The target is a DUF2922 domain-containing protein from Clostridium.

Target sequence: MDTTQTIKLIFKSSEGEKVSMSINNAKENLKKDEISAAMDTVIEKNIFDTKYGNLVEKAGAQVIERNVTKYEMS

Starting nanobody, numbered sequentially along the chain: EVQLVESGGGLVQPGGSLRLSCTTSTSLDNFIFMGWYRQAPGKQRELVASIILGVLPHYADSMKGRFTISRDNARNTVFLEMNNLTTEDTAVYYCNAVRLLPDGRKADYWGQGTQVTVSS

Folding the sequences together gives this model.
Amino acid sequence: MDTTQTIKLIFKSSEGEKVSMSINNAKENLKKDEISAAMDTVIEKNIFDTKYGNLVEKAGAQVIERNVTKYEMS
Amino acid sequence: EVQLVESGGGLVQPGGSLRLSCTTSTSLDNFIFMGWYRQAPGKQRELVASIILGVLPHYADSMKGRFTISRDNARNTVFLEMNNLTTEDTAVYYCNAVRLLPDGRKADYWGQGTQVTVSS
């Protein structure tokens, strides 16, 4: 069974628009507080300058887990 | 105490390339953020490139396509590959790392910097 995790980070911009970004192949067992702290860091360091202004607020996060089971038929 | 040590700076002609290294005293998995900043004379320190949660790279718009951030977990090292350099890239380059402490505070660590000089 192959398992992959994507973390979707959701921010609010200074103009009020929701802006999301995805972190593919994220480390397993990332905790909510680690995700939250990374989002705070993104805001505090003003890393992204979007067409809707800077990211100013955390709006949410999703951990998306994909599991693949493969069967060979022969 | 976490320590960051930069290396790989130097003098290079316009159009040239350099690879900077930042070696940490602890596993890279301990950091929620790692990045490269630079500060040119008379200017504020600015973000060049970063890795968020160990896997998501980000680049400042002016570095897009020219710079690549990467890491080698086995050697506790983060790299910045810089190509097609111009005189405007002349600066001291700093490695930065952020760790989430057990008490919930973020600890922000900086190296001493490595000088990059682009001059014809």

All structures and binding effects described here are computed predictions, not laboratory measurements.

## Variant 1: L53->I + L56->V

In the binder's CDR2, L53 rests against target I23 and A38, and L56 against target M21 and I23. The calculation disfavors replacing the pair. I53 keeps its partners and adds target L30, but V56 loses M21. Valine may be too short to span this hydrophobic strand, though either mutation could be responsible.

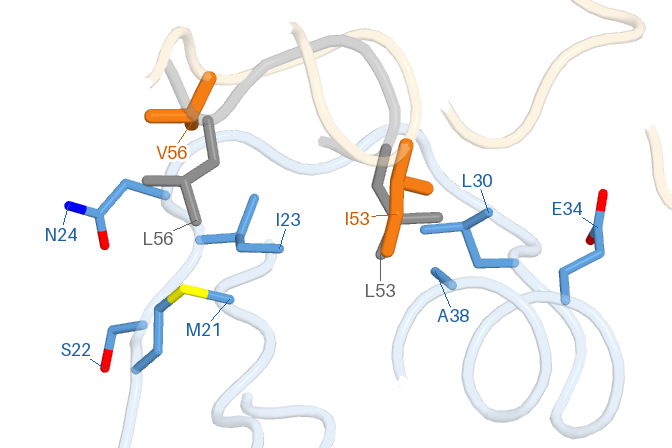
L53->I + L56->V near target M21, I23, L30 and A38, with old side chains gray, new ones orange and target residues blue. Dashes in these pictures mark polar contacts in a single prediction; the text follows the consensus of the predictions, so the two can differ.

## Variant 2: F33->L + L56->I

The binder's F33, in CDR1, lies across target T41, K45 and I47, while L56 covers M21 and I23. This variant brings a large predicted loss. I56 holds both partners, but L33 reaches only T41. Binder Y37 also loses its hydrogen bond to target K45, although binder D29 gains a backbone hydrogen bond to target K27. Removing the broad aromatic ring is the likelier cause.

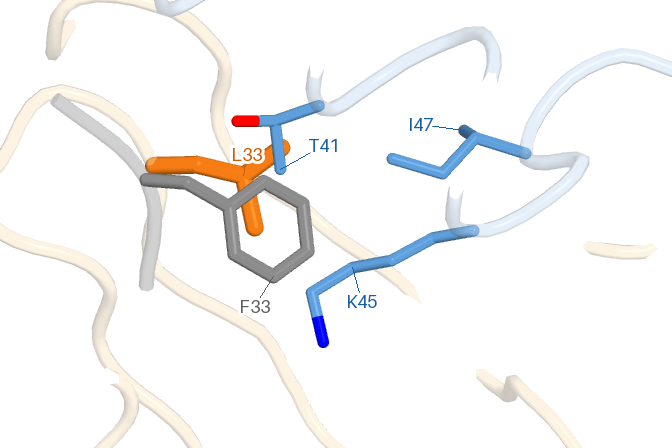
F33->L with target T41, K45 and I47.

## Variant 3: D108->Y

D108, in the binder's CDR3, forms a salt bridge with target K45. Tyrosine here is disfavored by the calculation. It hydrogen-bonds to target E44 instead, and that neutral interaction apparently cannot make up for the lost charge pair.

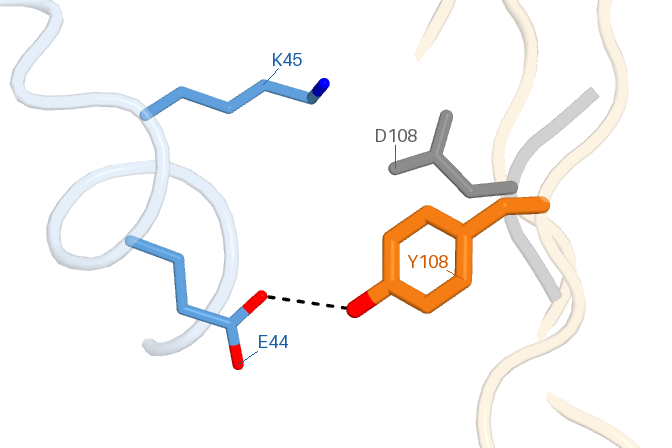
D108->Y beside target E44 and K45.

## Variant 4: F33->I + L56->I

Binder F33 again gives up its place on target T41, K45 and I47, and L56 its place on M21 and I23. The result is a predicted loss. I56 retains its contacts, and I33 touches A38, T41 and I47 but misses K45. Binder Y37 and N96 both lose their hydrogen bonds to that lysine, suggesting that the ring helps hold it in position.

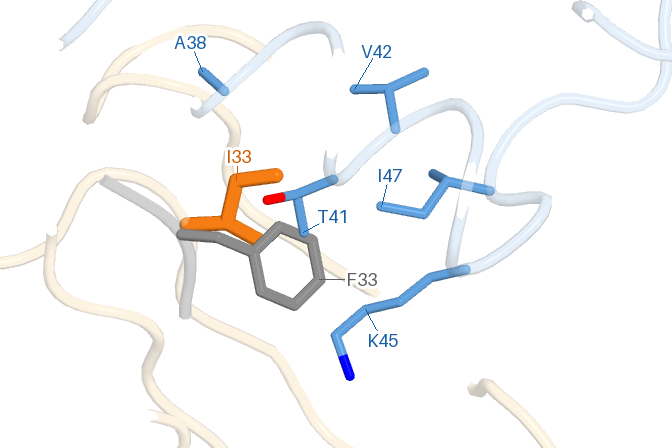
F33->I among target A38, T41, K45 and I47.

## Variant 5: I32->L + V98->G

The binder's I32 sits on A37 and A38 of the target helix, and V98 in CDR3 grazes target T41 and K45. The calculation disfavors this variant. L32 trades A38 for E34, and G98 makes no lasting contact. A poorer fit over the alanines or a more flexible CDR3 could each explain the loss.

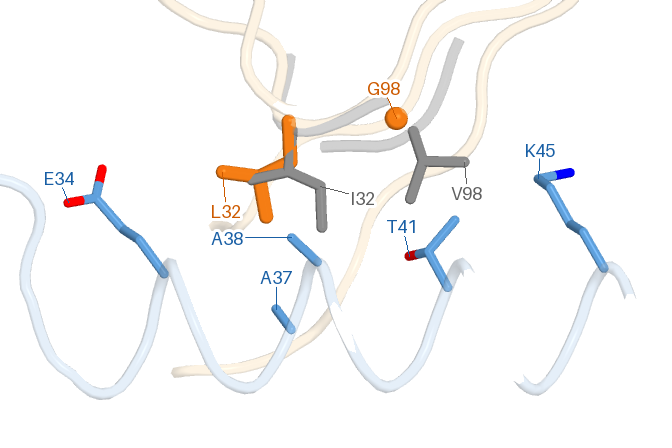
I32->L + V98->G along target E34, A37, A38, T41 and K45.

## Variant 6: I32->W + N96->Y

Binder I32 covers target A37 and A38, and N96 in CDR3 hydrogen-bonds to target K45. Putting aromatics at both positions is strongly disfavored. The calculation finds no reliable placement for the binder, so the new contacts are unknown. Crowding against the helix is plausible, but neither ring can be singled out.

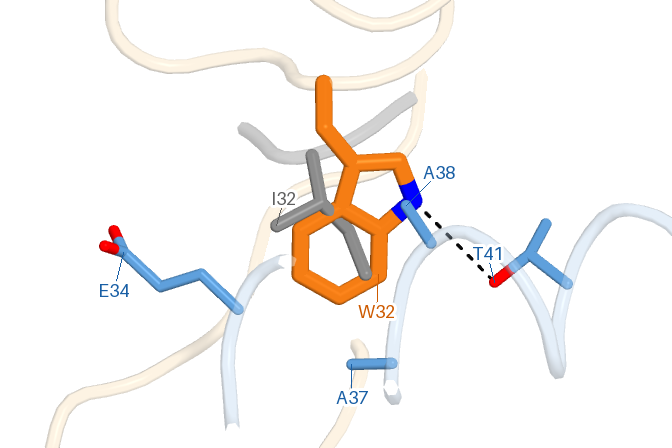
I32->W with target E34, A37, A38 and T41.

## Variant 7: V55->A

V55, in the binder's CDR2, leans on target I23. Alanine gives a predicted gain, and this variant becomes the current lead. A55 only brushes target I23 through A26, but binder D29 now lies against target K27 with a backbone hydrogen bond, and binder I32 adds target E34. The smaller side chain may let CDR1 settle closer to the target.

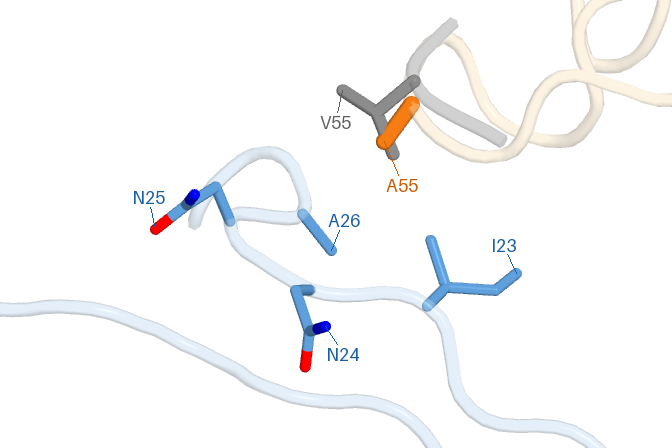
V55->A beside target I23, N24, N25 and A26.

## Variant 8: L53->K

In the current lead, L53 nestles among target I23, L30 and A38. Lysine produces a large predicted loss. K53 forms salt bridges with target E28 and E34 and still touches L30, but leaves I23 and A38. Binder D29 loses target K27 and ends up near the like-charged E28. The new charge pairs seem a poor exchange for a filled hydrophobic patch.

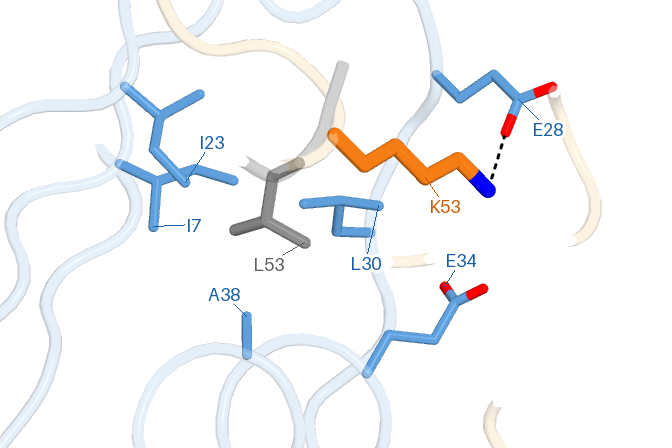
L53->K among target I23, E28, L30, E34 and A38.

## Variant 9: I32->V + K106->R + A107->G

Binder I32 touches target E34, A37 and A38. In CDR3, K106 rests on target A37 and pairs with E44, while A107 has no stable contact. The calculation favors this trio, which is carried forward into the current lead.

V32 keeps the same partners, R106 retains the salt bridge and adds target D40, and G107 stays clear of the target. Binder V98 now sits on target T41, although binder Y37 loses its hydrogen bond to K45. A closer fit along the helix may be the reason, but no single mutation can be credited.

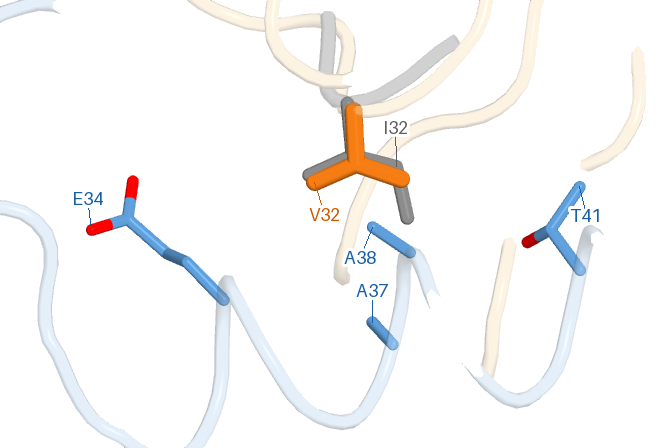
I32->V against target E34, A37, A38 and T41.

## Variant 10: F33->Y + S50->E + N96->Q

The binder's F33 contacts target T41 and K45, S50 in CDR2 skims I47, and N96 hydrogen-bonds to K45. Changing all three yields a predicted loss. Y33 shifts from K45 to I47, E50 presses against I47, and Q96 loses the hydrogen bond. Binder H58 also loses its hold on target I47, including a hydrogen bond to the backbone. Disruption around both K45 and I47 probably contributes.

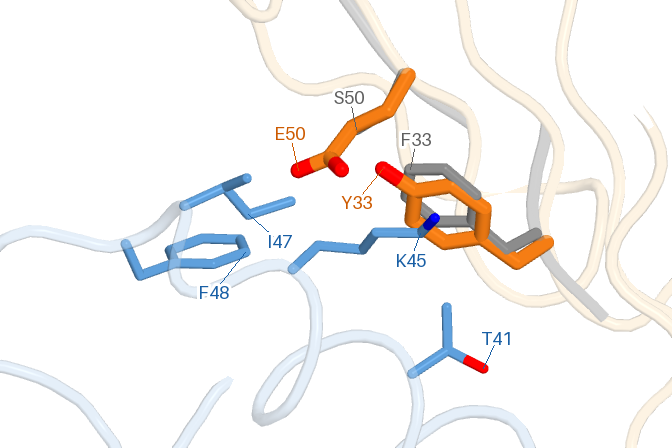
F33->Y + S50->E near target T41, K45, I47 and F48.

## Variant 11: P57->I + R106->L + G107->A

Binder R106 touches target A37 and D40 and forms a salt bridge with E44, whereas P57 and G107 make no lasting contact. The calculation sees essentially no change, so the current lead stays. L106 keeps only A37, and I57 and A107 remain off the target. The E44 salt bridge may be dispensable, unless the other mutations offset its loss.

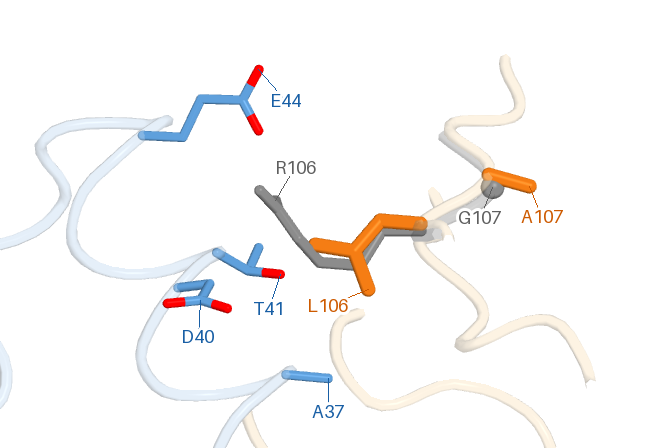
R106->L + G107->A by target A37, D40, T41 and E44.

## Variant 12: F33->W + L53->I

Binder F33 lies on target T41 and K45, and L53 on I23, L30 and A38. This pair is disfavored by the calculation. W33 keeps its partners and adds I47, while I53 touches the same residues as leucine did. The contacts do not explain the loss.

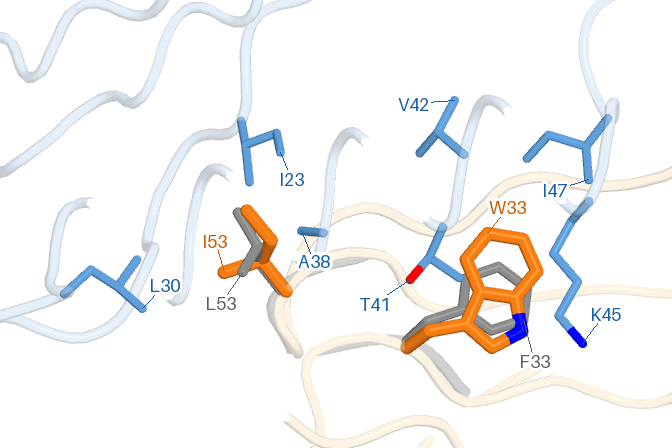
F33->W + L53->I with target I23, L30, A38, T41, K45 and I47.

## Variant 13: F31->L + F33->Y + R106->L

F31, in the binder's CDR1, has no stable target contact. F33 meets target T41 and K45, and R106 meets A37, D40 and E44. The predicted loss is large. L31 remains off the target, Y33 touches only I47, and L106 moves to A38 and T41, suggesting a shifted binding pose. Since L106 was tolerated in variant 11, suspicion falls on the CDR1 mutations or on the combination.

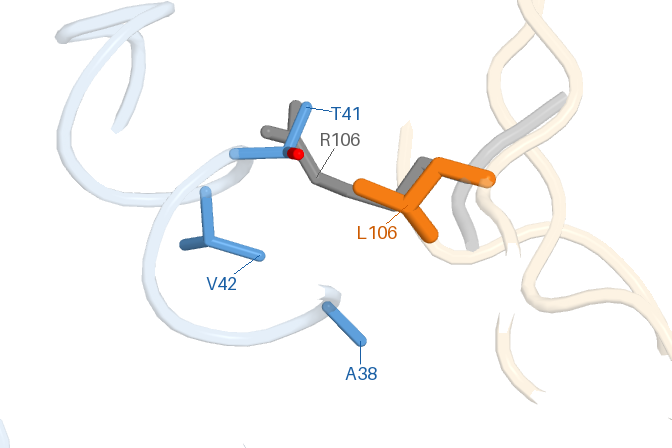
R106->L near target A38, T41 and V42, with the old binder laid onto the new pose.

## Variant 14: D29->E

The binder's D29 makes a backbone hydrogen bond to target K27. Glutamate leaves the prediction about level, and the current lead is kept. E29 makes the same bond, which probably depends little on side-chain length.

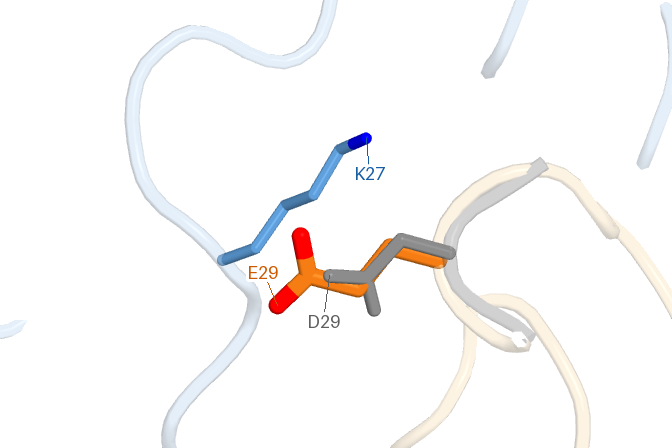
D29->E beside target K27.

## Variant 15: S50->V + L100->K

Binder S50 lightly touches target I47, and L100 in CDR3 lies over D33, E34 and A37 at the start of the target helix. Together the mutations give a predicted gain and become part of the current lead. V50 still only skims I47, while K100 touches D33 and A37. A positive charge may suit this acidic end of the helix, and valine may suit the nonpolar I47. No new salt bridge appears, however, and the two effects cannot be separated.

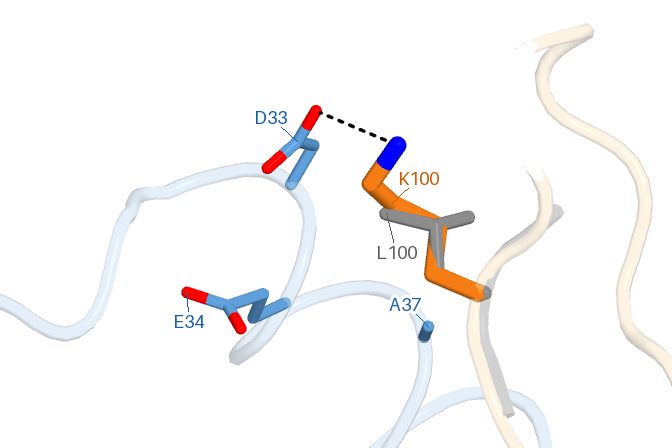
L100->K by target D33, E34 and A37.

## Variant 16: I52->P + H58->Y

In the binder's CDR2, I52 fits against target V42 and F48, while H58 contacts I47 and F48 and hydrogen-bonds to the I47 backbone. The calculation strongly disfavors this variant. P52 leaves both partners for target I23, and Y58 keeps only F48. Binder L56 slides from target I23 to N24, and binder D108 comes near the like-charged target E44. Proline may distort the loop, and tyrosine may be too long to make histidine's hydrogen bond.

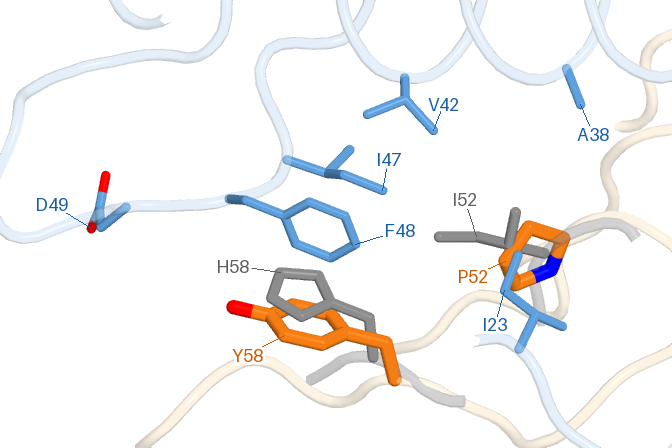
I52->P + H58->Y among target I23, V42, I47 and F48.

## Variant 17: V32->K + F33->S + H58->F

Binder V32 covers target E34, A37 and A38, F33 spans T41, K45 and I47, and H58 holds I47 and F48. Replacing them leads to a large predicted loss, with no dependable model of the complex. Putting a charge over the alanines, removing the F33 ring and losing histidine's hydrogen bond could all contribute.

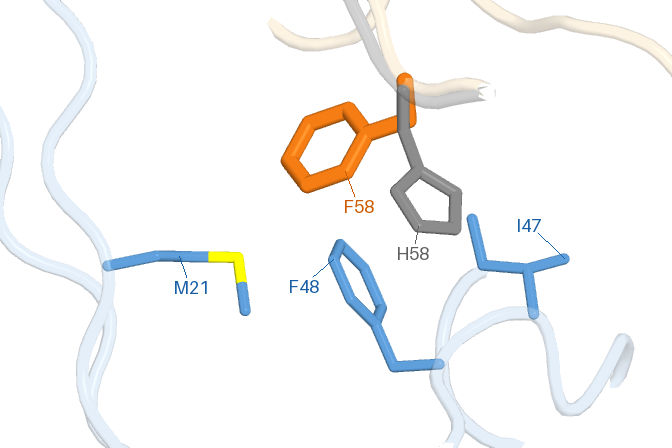
H58->F near target M21, I47 and F48, with the variant laid onto the earlier design's pose.

## Variant 18: L53->G

The binder's L53 now fills the space between target I23, L30, I35 and A38. Glycine is disfavored by the calculation. G53 makes only a glancing contact with I23, presumably leaving the hydrophobic patch uncovered. As with lysine in variant 8, giving up leucine's nonpolar contacts appears costly.

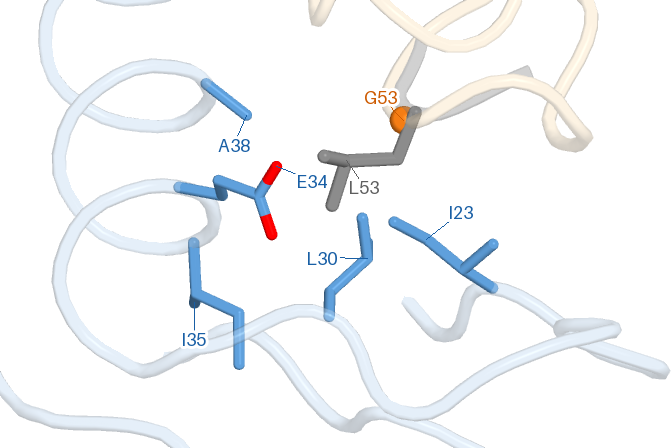
L53->G among target I23, L30, I35 and A38.

## What the predictions favor

The best design overall is variant 15, which carries I32->V + S50->V + V55->A + L100->K + K106->R + A107->G. It shows a large predicted gain over the starting nanobody, and its interface is modelled with confidence.

Final sequence: EVQLVESGGGLVQPGGSLRLSCTTSTSLDNFVFMGWYRQAPGKQRELVAVIILGALPHYADSMKGRFTISRDNARNTVFLEMNNLTTEDTAVYYCNAVRKLPDGRRGDYWGQGTQVTVSS

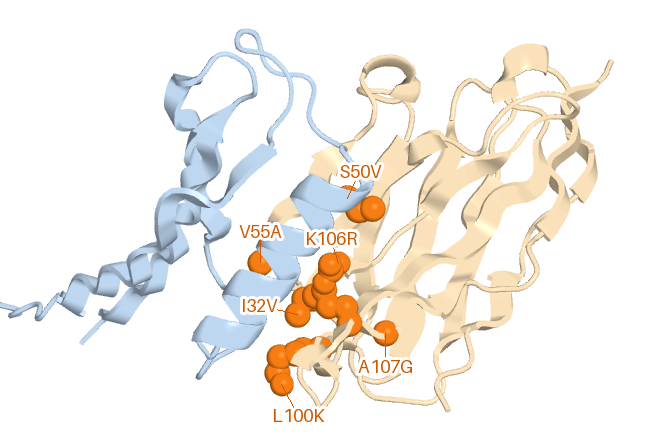
The final complex, with the target pale blue, the binder pale orange and the side chains that differ from the start as orange spheres.

The predictions favor a hydrophobic CDR2 laid between the target's strand and helix. Binder L53 fills the patch formed by target I23, L30, I35 and A38, L56 covers M21 and I23, and I52 meets V42 and F48. Alanine is preferred to valine at binder position 55. Binder H58 supplies both ring contact and a hydrogen bond to the backbone of target I47, with binder L47 alongside.

On the helix, the favored design places a compact nonpolar V32 over target A37 and A38, and F33 across T41, K45 and I47. Every variant that replaced F33 was disfavored, though each carried other mutations too. Target K45 is best served by a hydrogen bond from binder N96 and a salt bridge from D108. Binder K100 and R106 face the helix's acidic residues, but their individual value is unproven, and positions 29 and 106 show some tolerance.

The predictions argue against lysine or glycine at binder position 53 and against trading away the acid at 108. With less certainty, because these came in combinations, they also warn against bulk or charge at 32, longer side chains at 96, proline at 52 and replacing the histidine at 58.